# Mutating a nanobody against a DUF7882 protein from Leifsonia xyli

The target is a DUF7882 domain-containing protein from Leifsonia xyli, possibly just one domain of it: MGTLQIGSTARIELDDMELEQLRVAMGVKLRCREMFAVSWTEQTQRGASEQSVLVGPGQPLLFSFDSCERPKTDRARVGELLGAASTLSGMRIETSPKPVRRSTRTDVGAAR

The starting binder is a nanobody: EVQLVESGGGLVQAGGSLRLSCVASGITLSSSSVAWYRQPPGNERDWVATIFRRETFYADSVKGRFTVSRDNAKNTLYLQMNSLEPEDTATYYCWDGRSKIWGQGTLVTVSS

Predicted structure:
Amino acid sequence: MGTLQIGSTARIELDDMELEQLRVAMGVKLRCREMFAVSWTEQTQRGASEQSVLVGPGQPLLFSFDSCERPKTDRARVGELLGAASTLSGMRIETSPKPVRRSTRTDVGAAR
Amino acid sequence: EVQLVESGGGLVQAGGSLRLSCVASGITLSSSSVAWYRQPPGNERDWVATIFRRETFYADSVKGRFTVSRDNAKNTLYLQMNSLEPEDTATYYCWDGRSKIWGQGTLVTVSS
């Protein structure tokens, strides 16, 4: 899992492949000095929470990759992100499900 | 006054080609990320293609058939559409990411 940090207030965990596509797409918009929204769903114990932040020129962005291998650019995904940036909801980050995979439980739950 | 004016739409048979133009005034397209979107009848506006400097990005549905380009001297954005399919029927809009201005659109109808 890599990490995208937006300013000092948002830190998003996502796989390195999605992180690379965001780096490219955000780079295009920021080199144009454009402002755009970024949104994602944060999973909590009690359900999904929608998050949104405005990203603009001069805001520090930190892309921390988990692997030393360079992810490939997926130009179709980059294009989707660029296309979405023109909308009010902006670029939609696809967060990974939690990586923990538990073994199958044999315990029969009580209906309660 | 900022304006984007699309032209070149019309009726074409499946397998045919059209070239759309978007002429800008009051802004300089070469300093922006500029894009084509399309709105099929009764549907939402979908992203088609983006150009920034020399980088181009395409939706999967048009990759290999459509080519976006820009003529900086004429301040004009182009969309070359080849191998048109009935699913390409839509009103096509150009969009400027810096000014956040839409054109009025040009209708493309692809008959089978």
């Amino acid at each position: 899992m890599g990490t995208l940090q937006i300013g000092s207030t948002a830190r998003i965990e996502l796989d390195d492949m999605e992180l690379e596509q965001l780096r490219v797409a955000m780079g295009v918009k920021l080199r144009c000095r454009e402002m755009f929204a970024v949104s994602w769903t944060e999973q909590t114990q009690r359900g999904a929470s929608e998050q949104s932040v405005l990203v603009g020129p001069g805001q520090p962005l930190l892309f921390s990759f988990d692997s030393c291998e360079r992810p490939k650019t997926d130009r179709a995904r980059v294009g989707e992100l660029l296309g979405a940036a023109s909308t009010l909801s902006g670029m939609r980050i696809e967060t990974s499900p939690k990586p923990v995979r538990r073994s199958t439980r044999t315990d029969v739950g009580a209906a309660r | 006054e900022v304006q984007l004016v699309e032209s070149g739409g019309g009726l074409v048979q499946a397998g045919g080609s059209l070239r759309l133009s978007c002429v800008a005034s009051g802004i300089t397209l070469s300093s922006s990320s500029v894009a084509w979107y399309r709105q099929p009848p009764g549907n939402e506006r979908d992203w088609v293609a983006t150009i920034f400097r020399r980088e181009t990005f395409y939706a999967d549905s048009v990759k290999g058939r459509f080519t976006v380009s820009r003529d900086n001297a004429k301040n004009t954005l182009y969309l070359q559409m080849n191998s048109l399919e009935p699913e390409d029927t839509a009103t096509y809009y150009c969009w400027d990411g810096r000014s956040k201005i839409w054109g009025q659109g040009t209708l493309v109808t692809v008959s089978s």

The site on the target is mostly helical. One stretch carries Val24, Val28, Lys29 and Cys32 and leads into a loop at Arg33, Glu34 and Met35, while another runs from Arg75 to Ser86. The nanobody meets it with its three binding loops (CDR1, CDR2 and CDR3) and with framework residues Tyr37 and Trp47. Numbering is sequential along each chain and follows no antibody scheme.

All structures and outcomes here are computed predictions about the interface, and none is measured. Each design mutates the best nanobody so far, called the parent sequence, and is ranked against it.

1. Ser31→Gly and Phe57→Tyr. Ser31, in CDR1, only grazes the target's Cys32, while Phe57, in CDR2, rests against the target's Arg75, Val78 and Leu82. The design ranks about level with the parent sequence, which stays. Gly31 still grazes Cys32, and Tyr57 keeps the ring's contacts and adds the target's Gly79. The added hydroxyl seems to fit, without an evident benefit here.

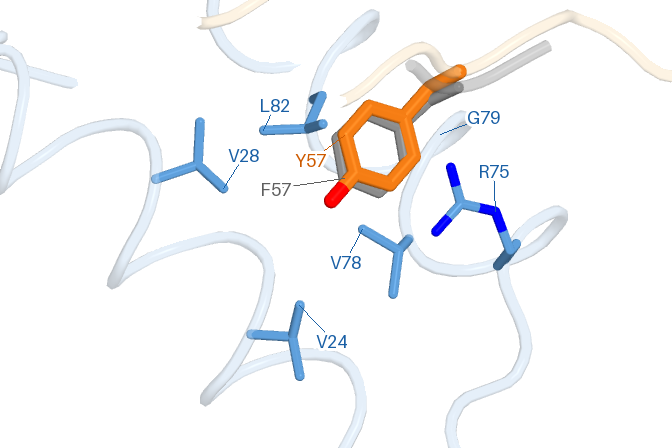
Phe57→Tyr near the target's Arg75, Val78, Gly79 and Leu82, with the old side chain gray, the new one orange and target residues blue. In every panel, a dashed line is a polar contact in that particular model; some don't hold up in repeat predictions, and the text doesn't count them.

2. Ser33→Trp and Trp95→Thr. Ser33, in CDR1, hydrogen-bonds to the target's Lys29 and Glu34, and Trp95, in CDR3, lies against the target's Ser86. This pair ranks lower, and the nanobody cannot be placed reliably. Either mutation could be responsible: one puts a bulky ring in place of a small hydrogen-bonding group, and the other removes a broad packing surface.

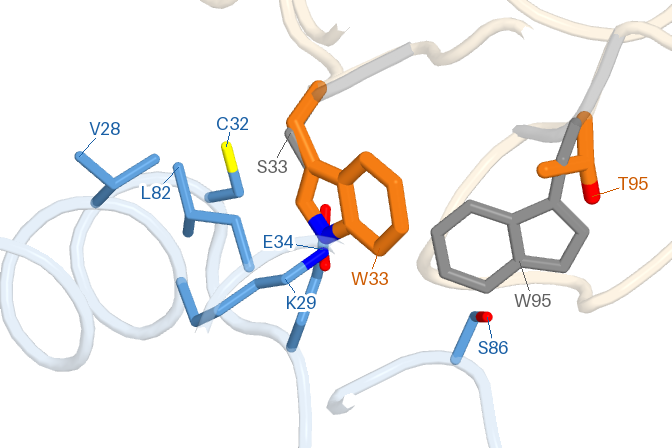
Ser33→Trp and Trp95→Thr laid onto the parent's pose, near the target's Lys29, Glu34 and Ser86.

3. Thr50→Ser, Phe52→Asn and Lys100→Arg. In CDR2, Thr50 brushes the target's Leu82, and Phe52 covers the target's Val28, Arg31 and Cys32. Lys100, in CDR3, hydrogen-bonds to the backbone of the target's Met35. The result ranks lower, with an uncertain pose. Polar asparagine may suit the greasy surface around Val28 poorly, though the other mutations may contribute.

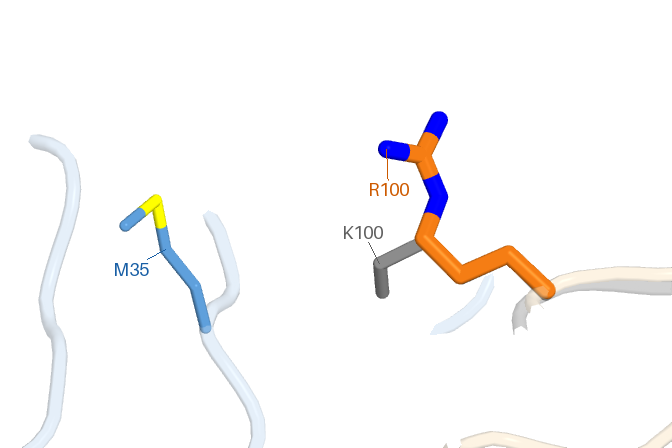
Lys100→Arg laid onto the parent's pose, beside the target's Met35.

4. Ser31→Arg and Phe57→Tyr. Ser31 sits at the edge of the target's Cys32, and Phe57 lies on the target's Arg75, Val78 and Leu82. The ranking is essentially unchanged, so the parent sequence stays. Tyr57 again reaches the target's Gly79, and Arg31 of the binder only skims Cys32. Since glycine and arginine give similar results, position 31 probably matters little to the interface.

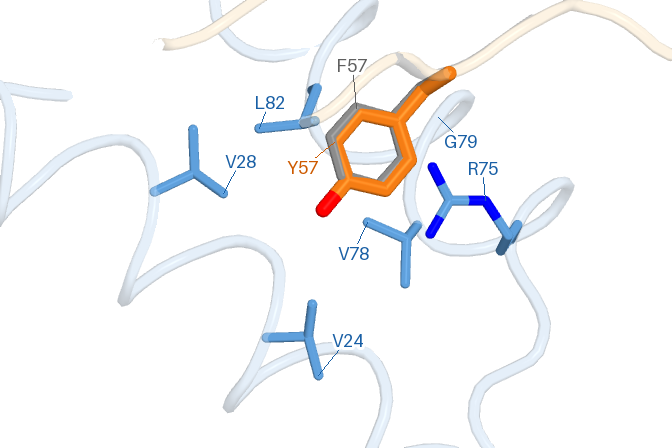
Phe57→Tyr among the target's Val28, Arg75, Val78, Gly79 and Leu82.

5. Ser33→Met and Lys100→Tyr. The old residues hydrogen-bond to the target, Ser33 to Lys29 and Glu34, and Lys100 to the Met35 backbone. The design ranks lower and has no dependable pose. Methionine cannot reproduce serine's hydroxyl bonds, and a stiff tyrosine may not reach where flexible lysine does.

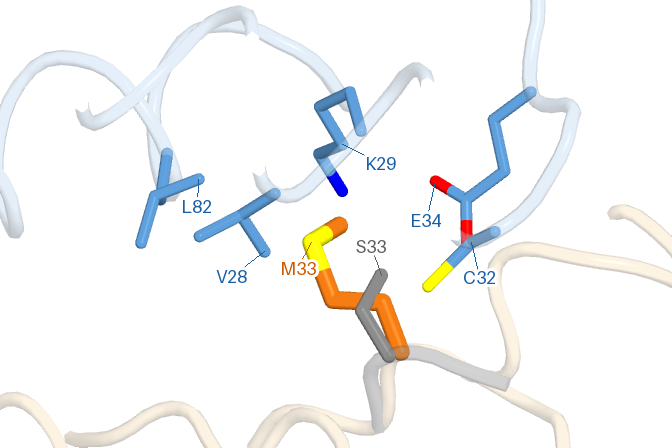
Ser33→Met laid onto the parent's pose, near the target's Lys29, Cys32 and Glu34.

6. Phe52→Tyr, Arg53→Gly and Phe57→Tyr, all in CDR2. Phe52 lies over the target's Val28, Arg31 and Cys32, and Phe57 over its Arg75, Val78 and Leu82, while Arg53 makes no lasting contact. Together these rank lower, and the placement is doubtful. Tyr57 is tolerated in designs 1 and 4, so suspicion falls on extra bulk at position 52 or a loop loosened by glycine.

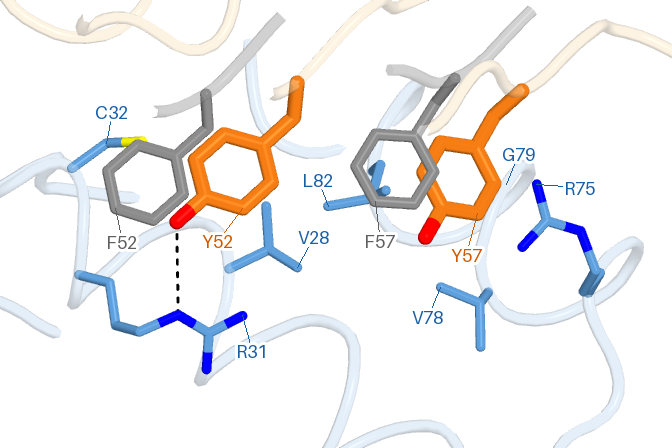
Phe57→Tyr and Phe52→Tyr near the target's Val28, Cys32, Val78 and Leu82.

7. Ser33→Arg, Gly97→Lys and Lys100→Tyr. Ser33 bonds to the target's Lys29 and Glu34, Gly97 in CDR3 just reaches that same Glu34, and Lys100 bonds to the target's Met35 backbone. The combination ranks lower, leaving the pose unresolved. Positive charges might seem a match for Glu34, but these long side chains may lack room, and the target's Lys29 could repel them.

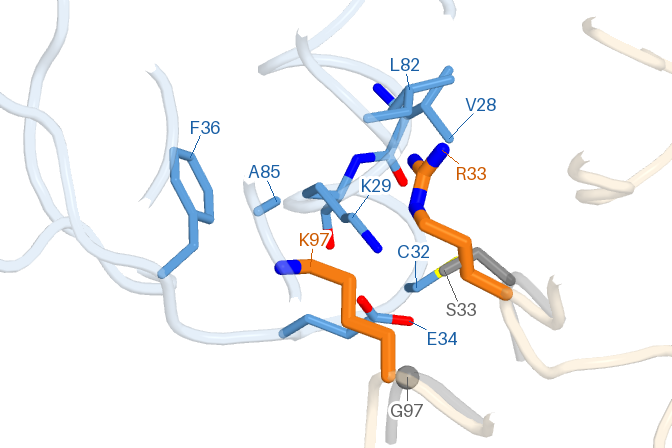
Ser33→Arg and Gly97→Lys laid onto the parent's pose, around the target's Lys29, Cys32 and Glu34.

8. Phe57→Trp and Gly97→Gln. Phe57 contacts the target's Arg75, Val78 and Leu82, and Gly97 lightly meets the target's Glu34. Against the parent sequence this ranks lower, with no trustworthy placement. Both mutations add volume, so crowding at either position is plausible.

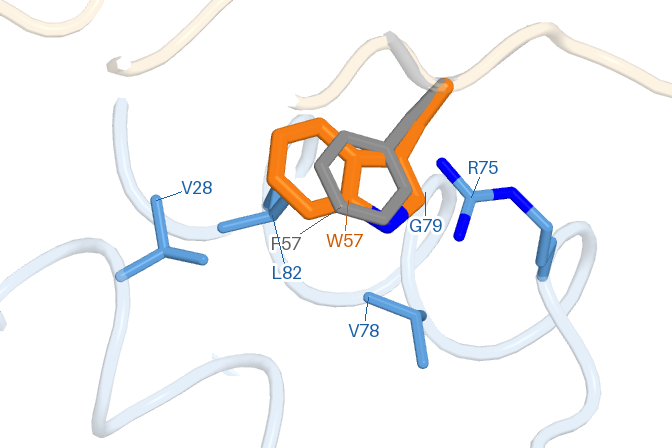
Phe57→Trp laid onto the parent's pose, near the target's Arg75, Val78 and Leu82.

9. Phe57→Tyr and Lys100→Gln. Phe57 sits on the target's Arg75, Val78 and Leu82, and Lys100 bonds to the target's Met35 backbone. The design ranks higher and becomes the parent sequence, carrying both mutations forward. Tyr57 adds the target's Gly79, Gln100 keeps the Met35 bond, and the binder's Tyr37 now nestles against the target's Ser86. Tyr57 brings no gain in designs 1 and 4, which points toward Gln100, although it is never tested alone. A neutral amide can bond to backbone without the cost of partly burying a charge.

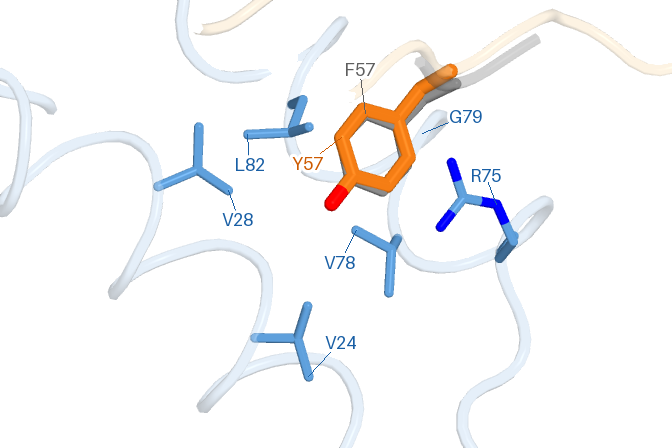
Phe57→Tyr beside the target's Arg75, Val78, Gly79 and Leu82.

10. Ser33→Phe and Gly97→Asp. Both old residues face the target's Lys29 and Glu34, Ser33 through hydrogen bonds and Gly97 through faint contact. This design ranks far lower, and its pose is unreliable. Phenylalanine has no hydroxyl to offer, and aspartate would bring negative charge close to Glu34.

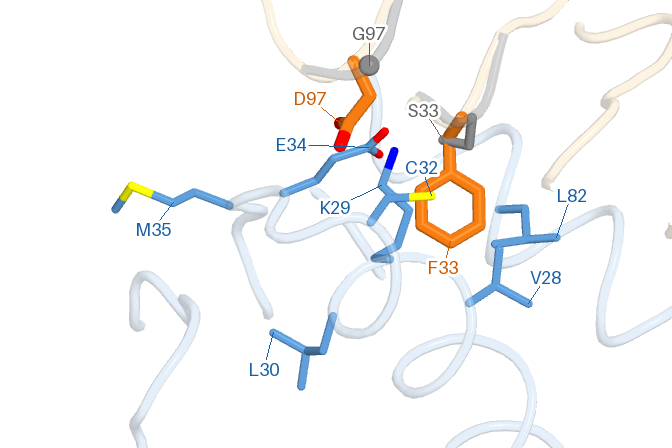
Ser33→Phe and Gly97→Asp laid onto the parent's pose, near the target's Lys29 and Glu34.

11. Val34→Leu and Glu55→Asp. Val34, in CDR1, has no consistent contact with the target, whereas Glu55, in CDR2, forms a salt bridge with the target's Arg31. The design ranks neither higher nor lower to any real extent, and the parent sequence is kept. Leu34 stays out of the interface, and the shorter Asp55 gives up the bridge, merely brushing the target's Arg75. The binder's Thr50 settles against the target's Leu82, while its Tyr37 loses the packing with the target's Ser86. The salt bridge appears dispensable, unless these shifts mask its loss.

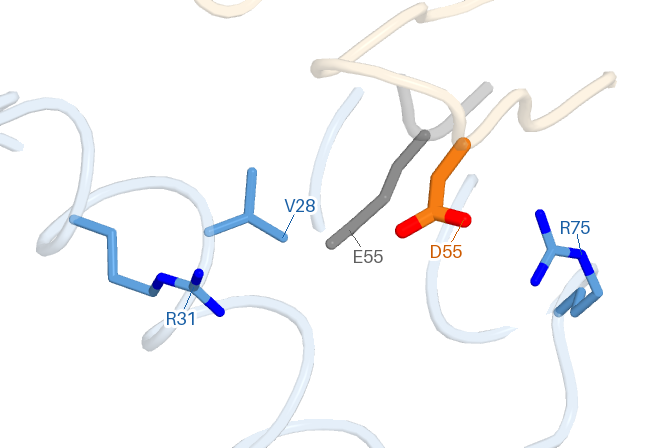
Glu55→Asp near the target's Val28, Arg31 and Arg75.

12. Ser32→Tyr and Ser33→Asp. The binder's Ser32 skims the target's Cys32 and Glu34, and Ser33 bonds to the target's Lys29 and Glu34. The pair ranks far lower, with no convincing pose. Aspartate could pair with Lys29 but would probably repel Glu34, whereas serine can both donate and accept hydrogen bonds. Tyrosine may also crowd the loop.

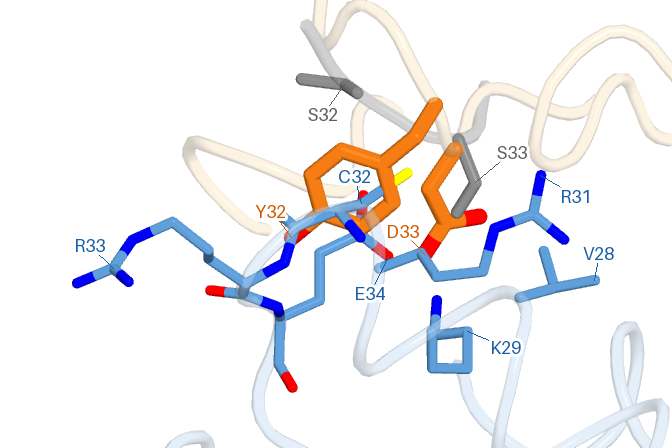
Ser33→Asp and Ser32→Tyr laid onto the parent's pose, near the target's Lys29, Cys32 and Glu34.

13. Phe52→Tyr, Tyr57→Leu and Arg98→Tyr. Phe52 covers the target's Val28, Arg31 and Cys32, and Tyr57 spans its Arg75, Val78, Gly79 and Leu82. Arg98, in CDR3, leans on the target's Glu34 but lies near the like-charged Arg33 of the target. The design ranks far lower and cannot be positioned with confidence. Any relief from charge repulsion seems outweighed, perhaps by losing the flat ring at 57 or the arginine beside Glu34.

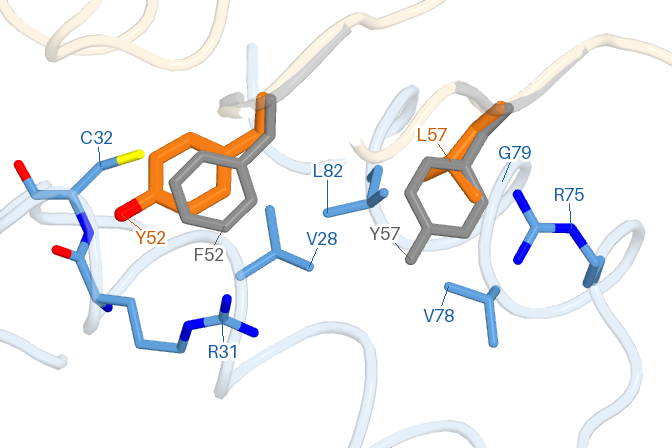
Phe52→Tyr and Tyr57→Leu laid onto the parent's pose, near the target's Val28, Cys32, Val78 and Leu82.

14. Phe52→Leu, Tyr57→Pro and Gly97→Asn. On the target, Phe52 meets Val28, Arg31 and Cys32, Tyr57 meets Arg75, Val78, Gly79 and Leu82, and Gly97 grazes Lys29 and Glu34. These mutations rank far lower, and the pose is again uncertain. Proline removes the ring and may distort the backbone of CDR2, but the mutations cannot be separated.

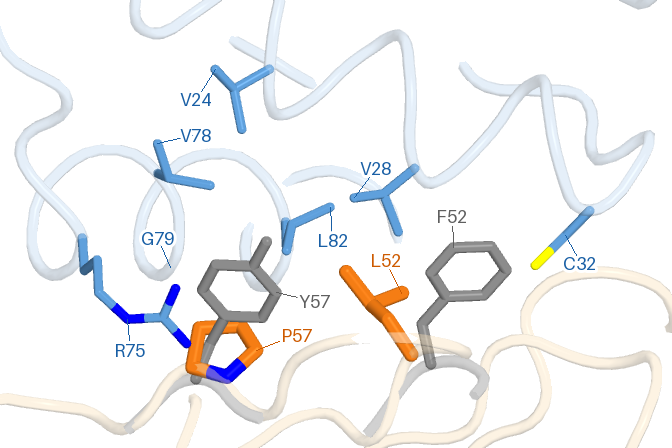
Tyr57→Pro and Phe52→Leu laid onto the parent's pose, near the target's Val28, Arg75 and Leu82.

15. Ser31→Gly, Phe52→Ala and Glu55→Asp. Ser31 brushes the target's Cys32, Phe52 lies against the target's Val28, Arg31 and Cys32, and Glu55 pairs with that Arg31. The design ranks far higher, and all three mutations pass into the new parent sequence. Gly31 still brushes Cys32, Ala52 only grazes Val28 and Cys32, and Asp55 has no persistent contact. Elsewhere, the binder's Arg98 gains a hydrogen bond to the Cys32 backbone, and its Tyr57 now reaches Val28. Gly31 and Asp55 each appear earlier without benefit, so Ala52 is the likeliest cause, though it is not isolated. Removing the ring may let its neighbors seat more closely.

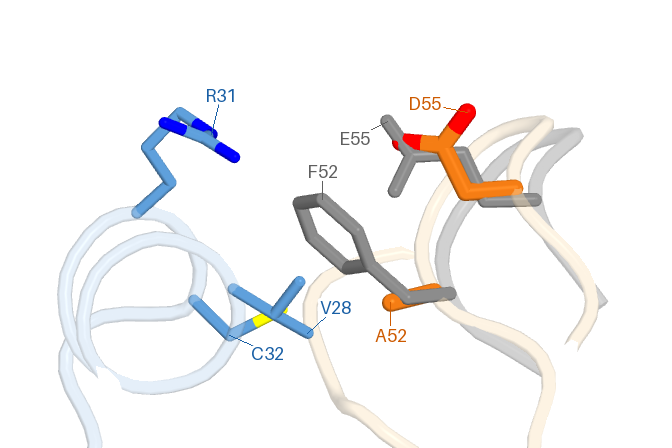
Phe52→Ala and Glu55→Asp near the target's Val28, Arg31 and Cys32.

16. Thr50→Pro and Tyr58→Arg. These CDR2 residues make only slight contact with the target, Thr50 at Leu82 and Tyr58 at Ala76. The design ranks far lower and lacks a reliable pose. Such light contacts do not explain the drop. Proline may disturb the binder's strand, or arginine may be repelled by the target's Arg75.

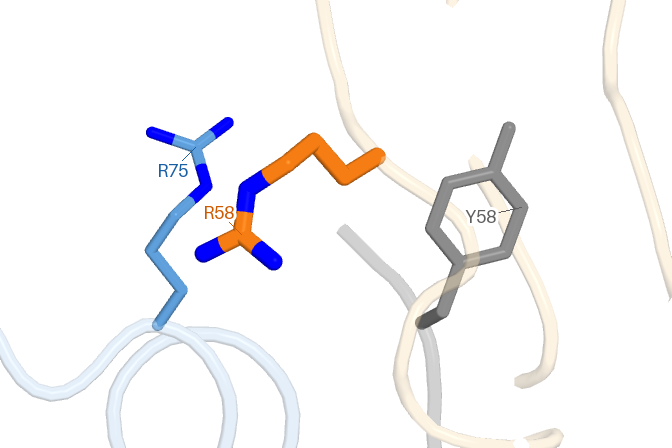
Tyr58→Arg laid onto the parent's pose, near the target's Arg75.

17. Ser32→Lys, Ser33→Arg and Gly97→Glu. Ser32 lightly meets the target's Cys32 and Glu34, while Ser33 bonds to the target's Lys29 and Glu34 and Gly97 skims both. The result ranks far lower, with its placement in doubt. Three long, charged side chains replace small ones around the same patch, which probably cannot hold them all.

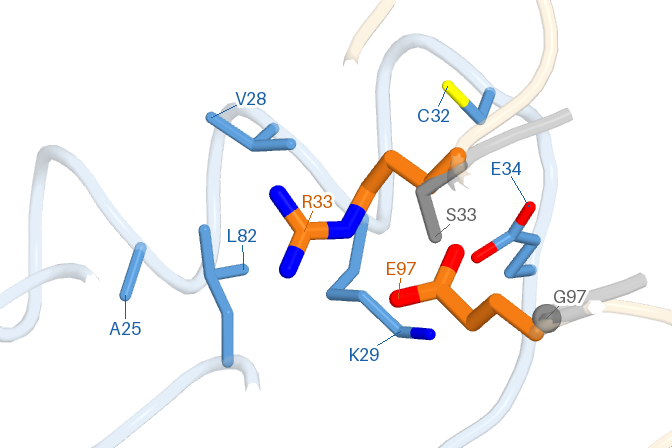
Ser33→Arg and Gly97→Glu laid onto the parent's pose, around the target's Lys29, Cys32 and Glu34.

18. Ser32→Leu and Tyr57→Arg. Ser32 grazes the target's Cys32 and Glu34, and Tyr57 rests on the target's Val28, Arg75, Val78, Gly79 and Leu82. This pair ranks far lower, and no pose is well supported. Arginine would put a positive charge on a largely hydrophobic patch next to Arg75, a likely mismatch, though Leu32 may share the blame.

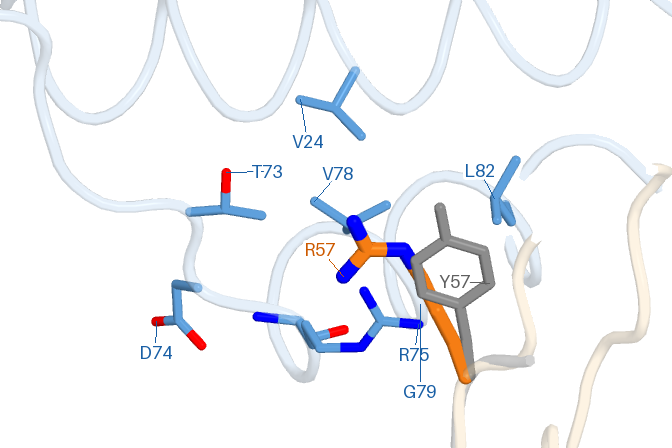
Tyr57→Arg laid onto the parent's pose, near the target's Arg75, Val78 and Leu82.

19. Ser32→Arg and Ala52→Ile. Both old residues touch the target lightly, Ser32 at Cys32 and Glu34, and Ala52 at Val28 and Cys32. The design ranks far lower. Arg32 keeps the same faint contacts, and Ile52 presses against the target's Val28 and Leu82. However, the binder's Tyr57 loses Val28, and the backbone of its Arg98 loses a hydrogen bond to Glu34. Isoleucine may gain its contacts by displacing more useful ones, although an effect of Arg32 cannot be excluded.

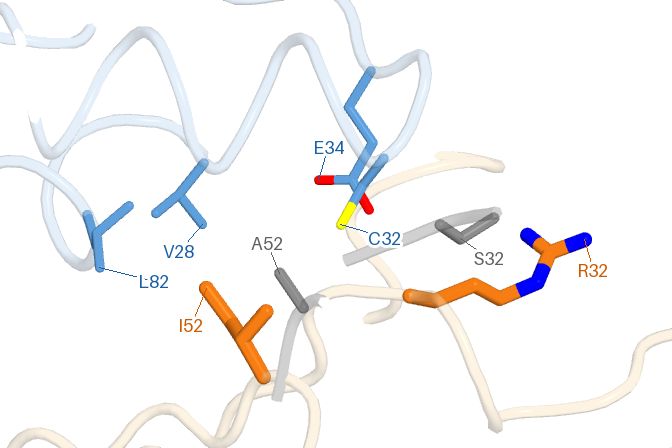
Ala52→Ile and Ser32→Arg near the target's Val28, Cys32, Glu34 and Leu82.

The best overall is design 15, which carries Ser31→Gly, Phe52→Ala, Glu55→Asp, Phe57→Tyr and Lys100→Gln. It ranks far higher than the starting nanobody, and its interface is predicted with confidence.

Its sequence is: EVQLVESGGGLVQAGGSLRLSCVASGITLSGSSVAWYRQPPGNERDWVATIARRDTYYADSVKGRFTVSRDNAKNTLYLQMNSLEPEDTATYYCWDGRSQIWGQGTLVTVSS

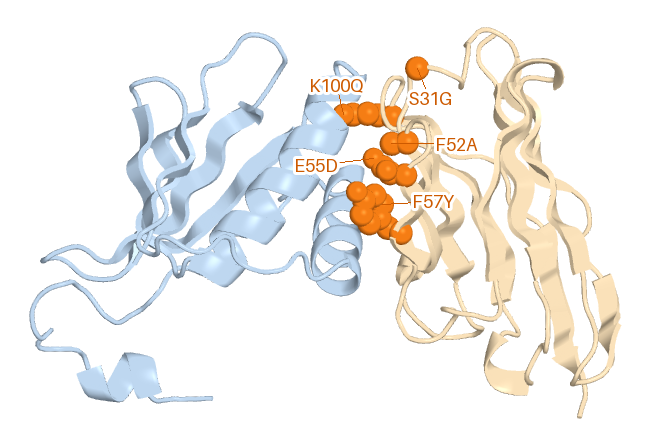
The whole final complex, with the target pale blue, the binder pale orange and the side chains that differ from the start shown as orange spheres.

Along the target's Lys29 to Met35 stretch, the predictions favor well-placed hydrogen bonds. The binder's Ser33 serves Lys29 and Glu34, Arg98 engages Glu34 and the Cys32 backbone, and a neutral Gln100 reaches the Met35 backbone. Every design that replaces the binder's Ser32, Ser33 or Gly97 ranks lower, always alongside other mutations, so bulk and charge are best avoided there. Binder positions 31 and 55 appear more forgiving.

On the helical surface, the predictions favor aromatic packing. Tyr57 covers the target's Val28, Arg75, Val78, Gly79 and Leu82, while the backbone of Thr56 bonds to Arg75. The binder's Tyr37, Trp47, Trp95 and Trp102 lie along the target's Gly79, Gly83 and Ser86, with Tyr37 also hydrogen-bonding to the last two. Position 57 does best with tyrosine or phenylalanine, and designs with tryptophan, leucine, proline or arginine there all rank lower. Beside it, position 52 does best in the design with a small alanine, which seems to leave room for the surrounding contacts to form.